Changing a minibinder against a treble clef zinc finger protein

A surface that mixes positive charge with greasy side chains poses an awkward problem. Lysines and arginines are flexible and well hydrated, aromatic and aliphatic groups prefer to be buried, and a binder has to accommodate both. The site on this treble clef zinc finger domain-containing protein from Bacillota is such a surface, spread over helices, strands and loops.

Target sequence: MASQFPQLAAQWHPDKNGALRPENVSPNSNRKVWWLCPLGHAWKATVTSRSREGAGCPFCAGRKVWPGFNDLETVEPKVAAQWHPTLNGQLTPRMVTAGSRRKVWWQCPEGHVWKAVVYSRAGKRKCGCPVCAGRISEARMKAYRHMVGEQQGKTER

Starting binder, 91 residues: GEEEYEDYVEPDEEYLRERIEEGRELGRLFRENSGDEEKREKLFVKFIEKMMDFLGVMEYASEEFPEIVYELAEVYDELDRRAEAWIRENQ

Co-folded model of the target and the binder:
Amino acid sequence: MASQFPQLAAQWHPDKNGALRPENVSPNSNRKVWWLCPLGHAWKATVTSRSREGAGCPFCAGRKVWPGFNDLETVEPKVAAQWHPTLNGQLTPRMVTAGSRRKVWWQCPEGHVWKAVVYSRAGKRKCGCPVCAGRISEARMKAYRHMVGEQQGKTER
Amino acid sequence: GEEEYEDYVEPDEEYLRERIEEGRELGRLFRENSGDEEKREKLFVKFIEKMMDFLGVMEYASEEFPEIVYELAEVYDELDRRAEAWIRENQ
């Protein structure tokens, strides 16, 4: 591995792989080992995923959340400010990336409350409040919230 | 492990088409259950949730999958008509 892929060998985690060294591993190995990217993110991946598939650091690529680096509050603070203050339970904007498929509650500056996937708010298109945009009427949103509250009451019985 | 927190996945064509088919199925079920008030309430909740989902999907699909845009527009217009009719029936 080390002679054929010196740049990957430079990302071998210095402390988490024990006696396993890049000089002693095939570039086609399915062994999961620890890597350390230039920004200091550590992760486990197979040697072959790095050498053959070109997979990089999942935190730099935005596939995994790293609070303070790629989390929603850090990278899209204006969107994160519209996270609903109470309806999301213990889930916070620091716990998701901007590309997350988690569906959460939002509240816009006009007070409209809706549920949307994080990536629809913070991704490439940055979709906003559907009521302010005129895509869903206030009457439809009010009826929706009423019926969701009734269904939760019936489920909790 | 840290790899267990894979939070981000780009939508692909299969994901987008599944959303279209779910919307079409909801429209069909709403038409077929006009005499079942409790079931129509549950379908209305699903309609609104699908309308909210389609806002993001339509924005994404317009550049990546232009043929899907026609299908999304048709589904979105039908769901919008169903939601409007539902509101008028329950006022």

All structures here are computer models, and every effect on binding is predicted from them, not measured. Mutations are always in the binder. Each design is made from, and compared with, the working design, meaning the best one so far. At first this is the starting binder, which the modelling cannot place reliably on the target.

Design 1. Ile87Lys puts a positive charge in the binder's third helix, at a position with no established contacts. The variant is likely a poorer binder than the working design. Its placement is also uncertain, so contacts cannot explain the loss.

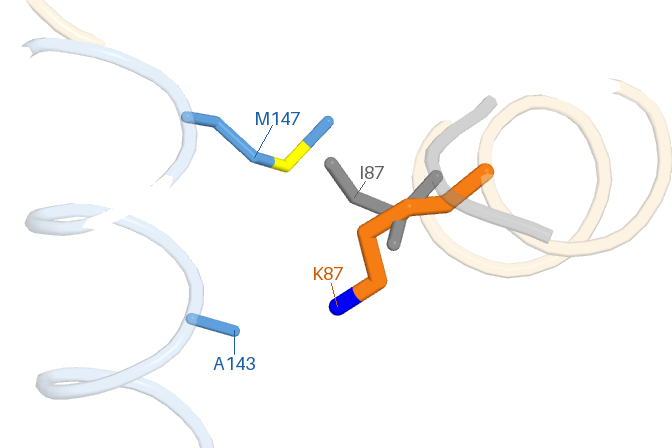
Ile87Lys with target Ala143 and Met147, the old binder laid onto the new pose; the old side chain is gray, the new one orange and target residues blue. Dashes in these pictures mark polar contacts in a single prediction; the description keeps to bonds found in a majority of the models.

Design 2. Gly56Leu and Glu63Lys in the second helix come with Trp86His in the third, none at a position with known partners. The predicted strength of binding shrinks. There is still no dependable pose, and the three effects cannot be separated.

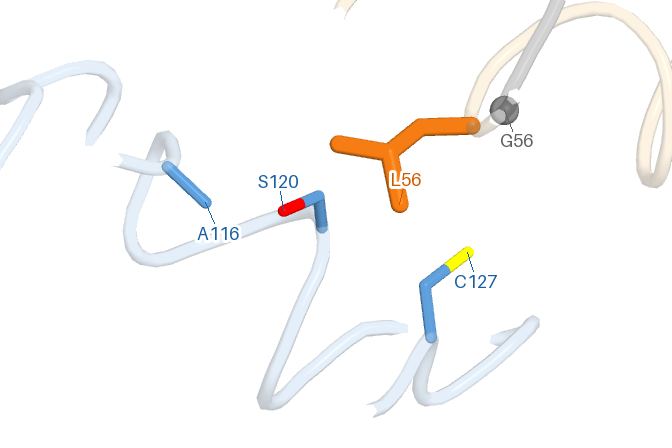
Gly56Leu with target Ala116, Ser120 and Cys127, the old binder laid onto the new pose.

Design 3. Pro11Ile replaces a rigid loop residue, whose contacts are unknown, with a branched hydrophobic one. It has essentially no effect on predicted binding. Ile11 rests against the target's Tyr119, but this apparently brings no net benefit, and proline stays.

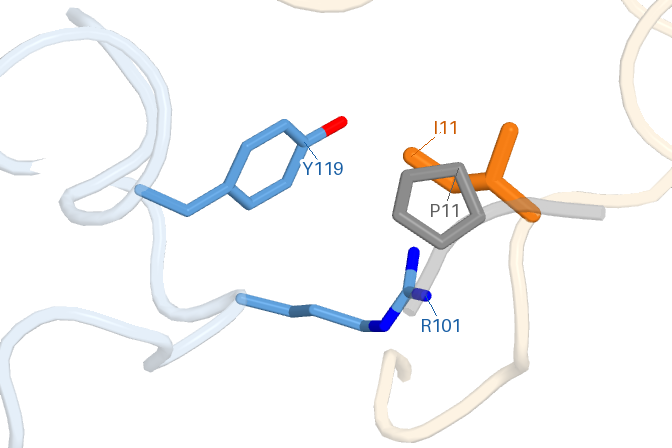
Pro11Ile with target Arg101 and Tyr119.

Design 4. Met52Phe and Asp53Trp add aromatic rings to the second helix, while Asp80Lys reverses a charge in the third. None of the old residues has a defined partner. Predicted affinity is reduced. The variant does not settle on the target either, leaving the cause open.

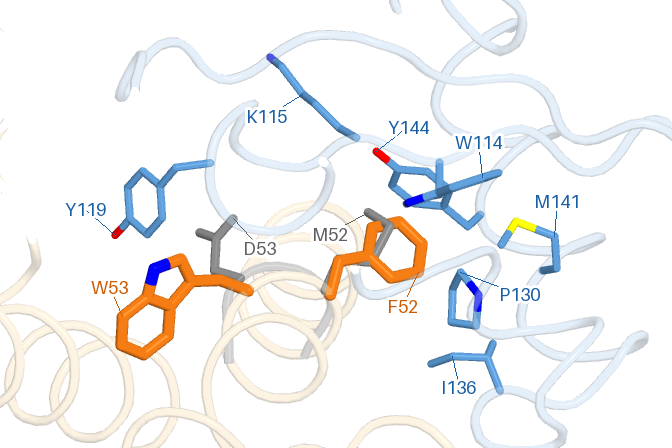
Met52Phe and Asp53Trp with target residues including Trp114, Lys115, Met141 and Tyr144.

Design 5. Ile48Met swaps a branched side chain for a longer, more flexible one in the second helix, again with no prior contacts to go on. Predicted binding goes up. The binder now has a credible pose, with Met48 against the target's Ile136, Arg140 and Tyr144. An unbranched chain may fit among these residues more easily than isoleucine. This becomes the working design.

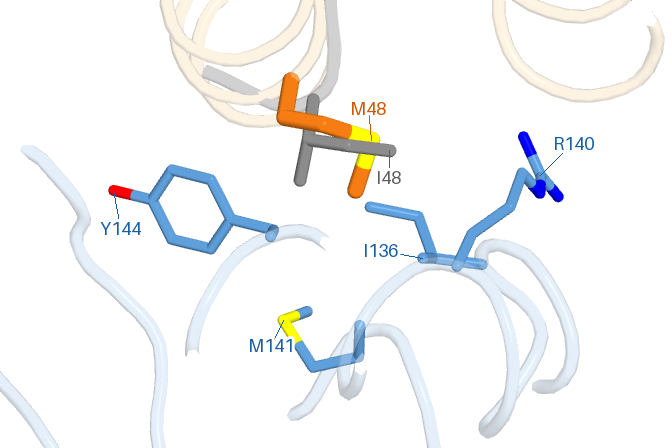
Ile48Met with target Ile136, Arg140, Met141 and Tyr144.

Design 6. Glu41Arg reverses the charge of a second-helix residue that lies against the target's Met147 and near its similarly charged Glu150. The variant is likely on par with the working design. Arg41 keeps the Met147 contact, and binder Tyr60 picks up target Arg125. The nearby negative charges were probably costing little, and Glu41 stays.

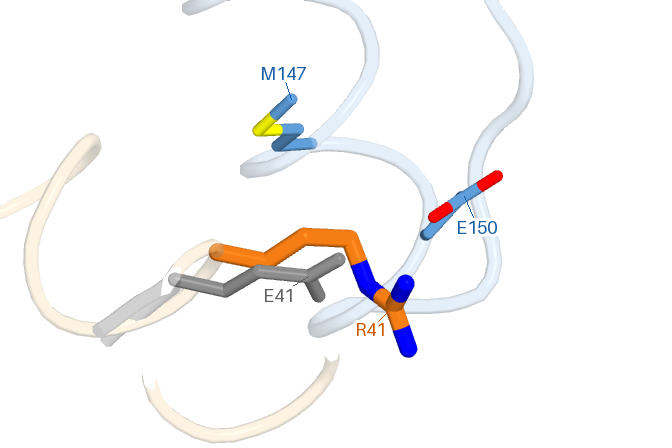
Glu41Arg with target Met147 and Glu150.

Design 7. Glu84Tyr replaces a third-helix acid that forms a salt bridge with the target's Arg140. The computed strength of binding persists. Tyr84 leans on the same arginine, as binder Asp80 now does. Binder Ile87 reaches target Ala143, and binder Tyr8 makes a backbone hydrogen bond with target Gly99. These gains may offset the lost bridge, but the mutation is not kept.

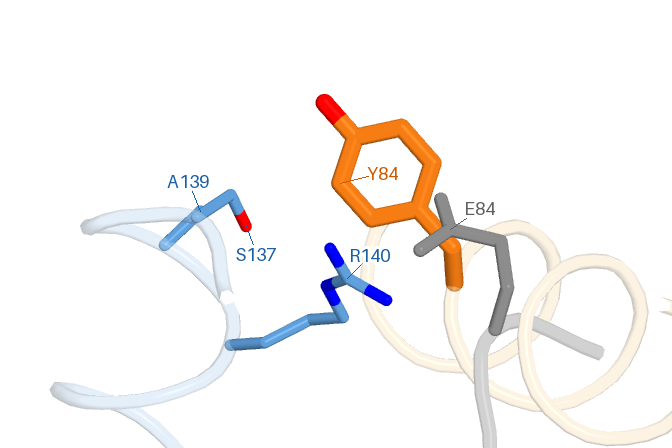
Glu84Tyr with target Ser137, Ala139 and Arg140.

Design 8. Glu2Gly strips the side chain from a loop residue with no lasting hold on the target. It leaves predicted binding much as it was. Gly2 is equally unengaged, although binder Ile87 gains a contact with target Ala143. The glutamate seems to contribute little, and the working design stands.

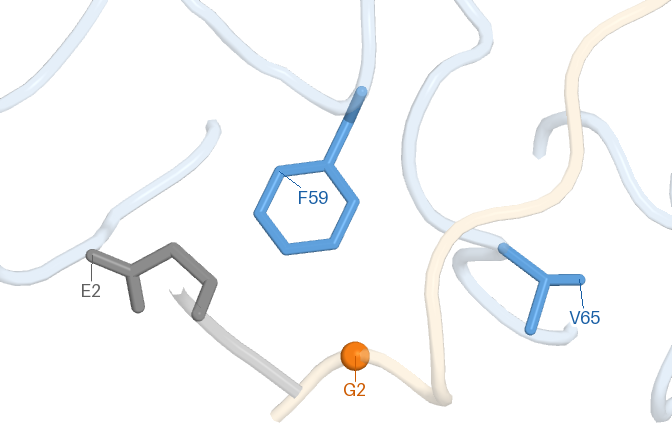
Glu2Gly with target Phe59 and Val65, the old binder laid onto the new pose.

Design 9. Asp80Trp puts a large ring in place of another third-helix acid paired with the target's Arg140. Modelled affinity is reduced, and the pose becomes unreliable. Tryptophan cannot form the salt bridge and may be too bulky here. Unlike the tyrosine at position 84, it shows no compensating contacts.

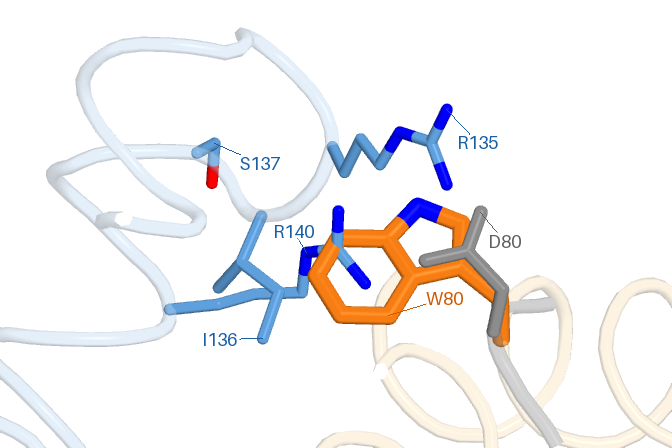
Asp80Trp with target Arg135, Ile136, Ser137 and Arg140, the variant laid onto the earlier design's pose.

Design 10. Glu2Asp, Val45Asp and Val57Phe arrive together. Of the old residues, only Val45 in the second helix touches the target consistently, at Tyr144, Met147 and Val148. Predicted binding goes down sharply, and no clear pose remains. Forcing a carboxylate against that hydrophobic patch is a plausible cause, though Val45Asp is not tested alone.

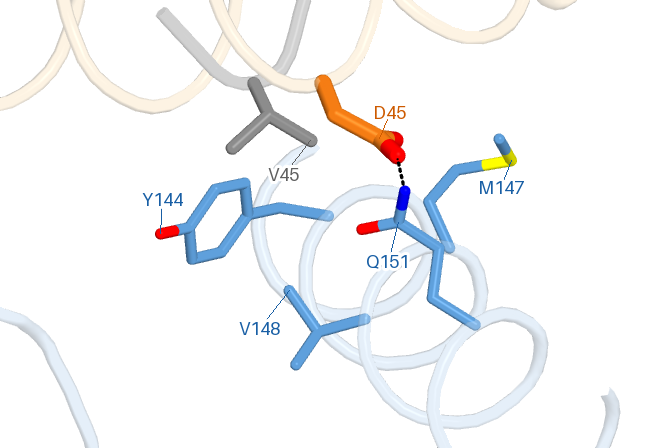
Val45Asp with target Tyr144, Met147, Val148 and Gln151.

Design 11. Asp53Ser removes a second-helix charge that sits against the target's Lys103 and forms a salt bridge with it. The variant is likely a weaker binder than the working design. Ser53 hydrogen-bonds to the lysine, and binder Glu3 gains a contact with target Lys64. A neutral hydroxyl appears to be an incomplete substitute for the charge pair.

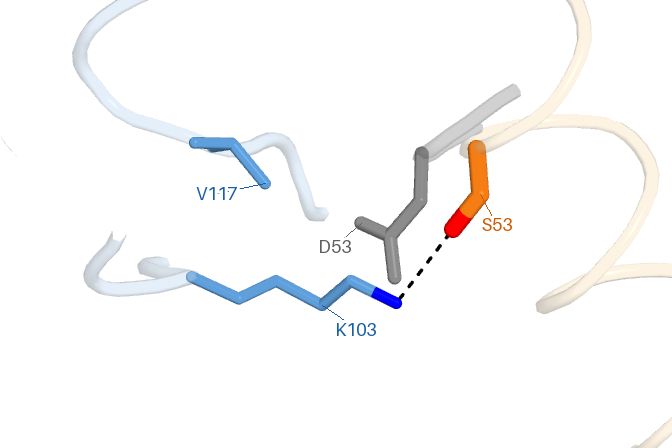
Asp53Ser with target Lys103 and Val117.

Design 12. Glu49Lys reverses the charge of a second-helix residue that hydrogen-bonds to and lies against the target's Tyr144. The predicted strength of binding shrinks greatly, and the binder can no longer be placed with confidence. Lysine cannot accept a hydrogen bond as glutamate does, and the target's nearby Lys103 and Lys115 may repel it.

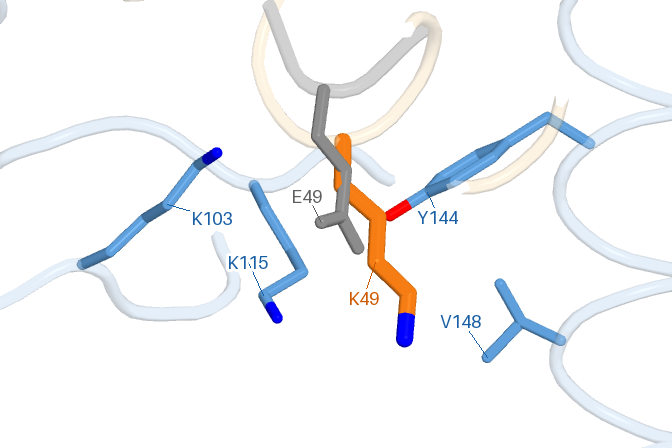
Glu49Lys with target Lys103, Lys115, Tyr144 and Val148, the variant laid onto the earlier design's pose.

Design 13. Ile87Tyr enlarges a third-helix residue that now touches the target's Arg140. It greatly improves predicted binding. Tyr87 spreads across target Ala139, Arg140 and Ala143. The small alanines probably leave room for a flat ring, which covers surface that isoleucine does not and that lysine is ill suited to bury. The gain comes despite binder Val45 losing target Val148, Met48 losing target Ile136, and Glu59 losing a salt bridge to target Arg135. Tyr87 joins the working design.

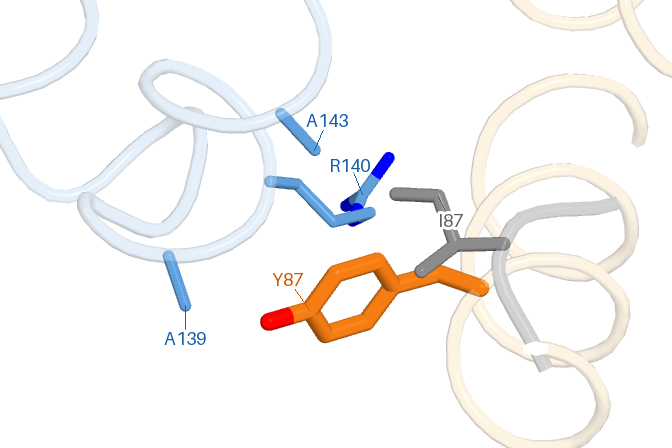
Ile87Tyr with target Ala139, Arg140 and Ala143.

Design 14. Glu6Lys in the binder's opening loop is combined with Asp53Ser. The old acids form salt bridges with the target's Arg102 and Lys103, respectively. Predicted affinity is much reduced. Neither new residue holds a contact, and binder Tyr8 stops packing against target Gly99. Asp53Ser was already unfavorable alone, and reversing a charge beside an arginine probably adds to the cost.

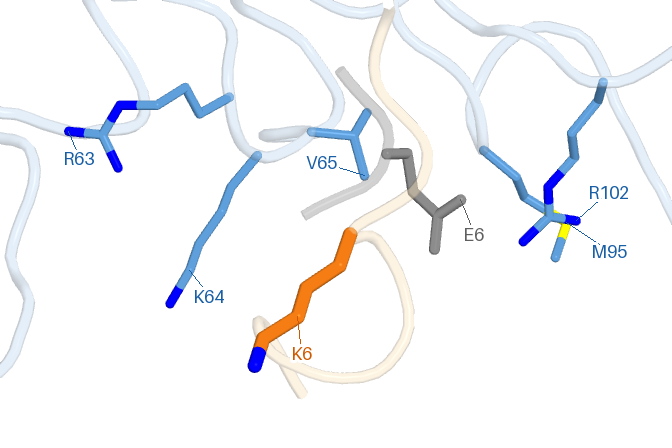
Glu6Lys with target residues including Arg63, Lys64 and Arg102.

Design 15. Asp7Asn neutralizes a loop residue that only grazes the target's Arg63 and Arg101, while Glu59Pro replaces a second-helix residue resting on target Arg125. Computed binding goes up. Asn7 hydrogen-bonds to the backbone of target Ala61. Pro59 makes a backbone hydrogen bond to target Arg125 and nestles against it and Cys127. Binder Leu55 gains target Ile136, and binder Tyr60 bonds to the backbone of target Tyr119 and Ser120, while binder Tyr5, Tyr8 and Phe44 lose some packing. Proline may reshape this stretch helpfully, but the credit cannot be divided. Both mutations are carried forward.

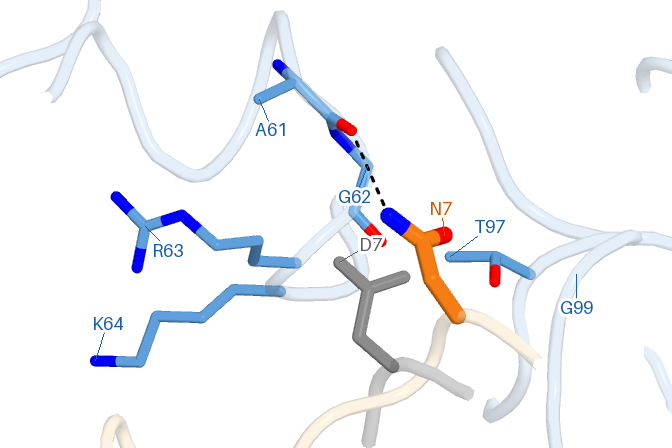
Asp7Asn with target residues including Ala61, Gly62 and Arg63.

Design 16. Tyr8Trp, Glu10Ile and Met52Glu alter both loop and second helix. Tyr8 shares a backbone hydrogen bond with the target's Gly99 and touches its Arg101, Val117 and Tyr119. Glu10 hydrogen-bonds to target Tyr119, and Met52 sits against target Trp114, Met141 and Tyr144. The variant is likely a far poorer binder than the working design. Trp8 lies along target Gly99, Ser100 and Arg101 without the backbone bond, and Ile10 has no stable partner. Glu52 hydrogen-bonds to target Tyr144 and the Lys115 backbone and pairs with Arg145, but leaves Trp114 and Met141. Binder Glu49 and Pro59 also lose hydrogen bonds. The new polar contacts seem unable to repay these losses, though no single mutation can be blamed.

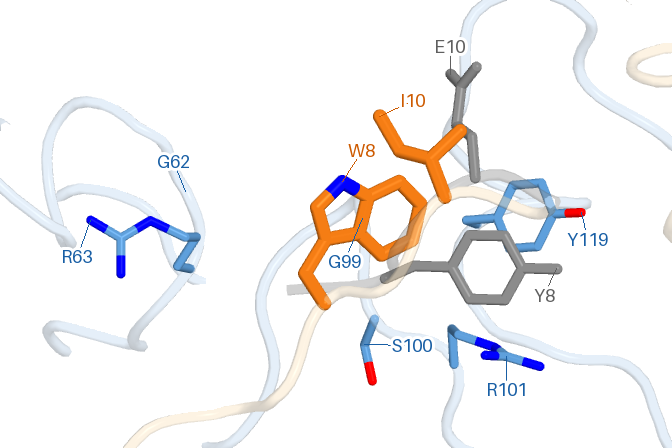
Tyr8Trp and Glu10Ile with target residues including Gly99, Arg101 and Tyr119, the old binder laid onto the new pose.

Design 17. Leu55Val shortens a second-helix residue that packs against the target's Arg135 and Ile136. It greatly weakens predicted binding. Val55 reaches only Arg135. Binder Tyr60 loses target Gly123 and its bonds to the backbone of target Ser120 and Arg125, although binder Tyr5 gains a backbone bond with target Arg63. Valine is probably too short here, and its poorer fit in helices may disturb neighboring residues.

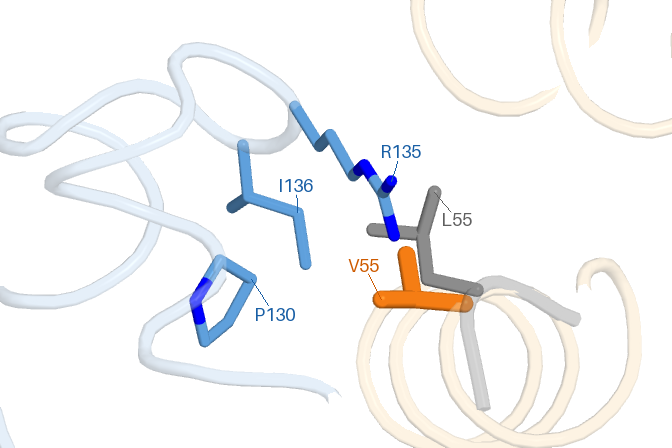
Leu55Val with target Pro130, Arg135 and Ile136.

Design 18. Glu2Tyr, Leu55Phe and Tyr60Leu are made together. Glu2 just brushes the target's Lys64, and Leu55 contacts its Arg135 and Ile136. Tyr60, in the second helix, hydrogen-bonds to the backbone of target Tyr119, Ser120 and Arg125 and packs against these, Gly123 and Cys127. The combination improves predicted binding. Phe55 reaches target Cys127, Cys129, Pro130, Ala133 and Arg135. Leu60 gives up the hydrogen bonds but lies against target Tyr119, Lys124 and Arg125, while Tyr2 only skims target Phe59 and Val65. Binder Glu10 gains packing on target Tyr119, and Pro59 loses target Cys127. Better filling at position 55 would fit the result with valine, but no mutation is isolated. All three are kept.

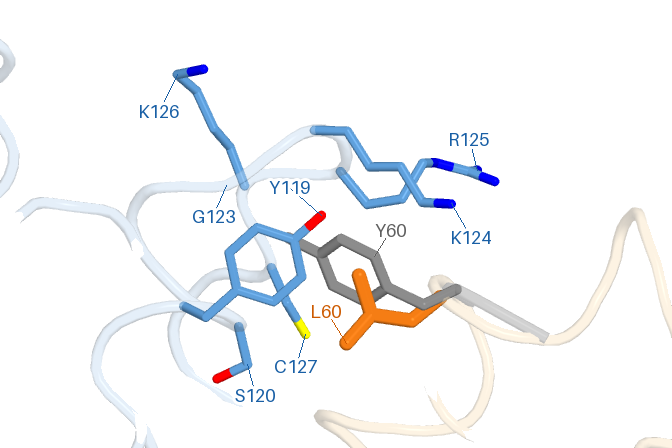
Tyr60Leu with target residues including Tyr119, Lys124 and Arg125.

Design 18 is the best overall, carrying Glu2Tyr, Asp7Asn, Ile48Met, Leu55Phe, Glu59Pro, Tyr60Leu and Ile87Tyr. Its interface is modelled with confidence, and it is predicted to bind far better than the starting binder.

Final sequence: GYEEYENYVEPDEEYLRERIEEGRELGRLFRENSGDEEKREKLFVKFMEKMMDFFGVMPLASEEFPEIVYELAEVYDELDRRAEAWYRENQ

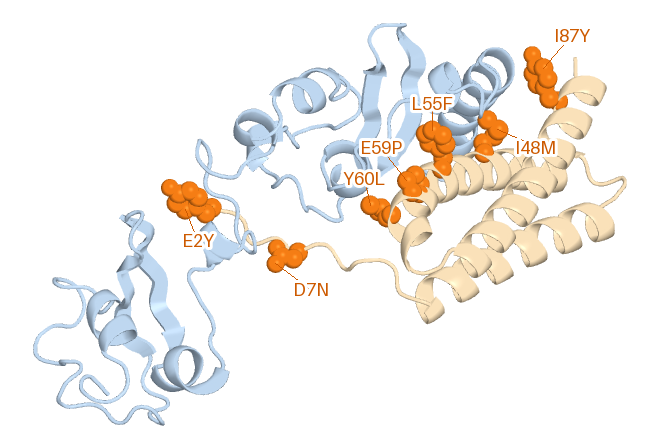
The whole final complex, with the target pale blue, the binder pale orange and side chains that differ from the start as orange spheres.

For this target, the predictions favor a hydrophobic center flanked by acids. Binder Phe44, Val45, Met48 and Met52 gather around the target's Tyr144, extending to its Trp114, Arg140, Met141 and Met147. The clearest single gains are flexible methionine at binder position 48 and tyrosine at 87, over target Ala139, Arg140 and Ala143. Position 55 appears to need a hydrophobic side chain at least as large as leucine. Pro59 and Leu60 suit the loop around target Arg125, though each is supported only in combination.

Around this center, the models favor keeping binder Glu49 for target Tyr144 and Lys115, Asp53 for target Lys103, and Asp80 for target Arg140. Less directly, they support Glu6, Tyr8 and Glu10 in the binder's loop, which finally meet target Arg101, Gly99, Tyr119 and Lys124. Binder positions 2, 11, 41 and 84 tolerate the single substitutions tried. The predictions argue against removing or reversing the charge at 49, 53 or 80, against shortening residue 55, and, more tentatively, against placing acids at hydrophobic positions 45 and 52.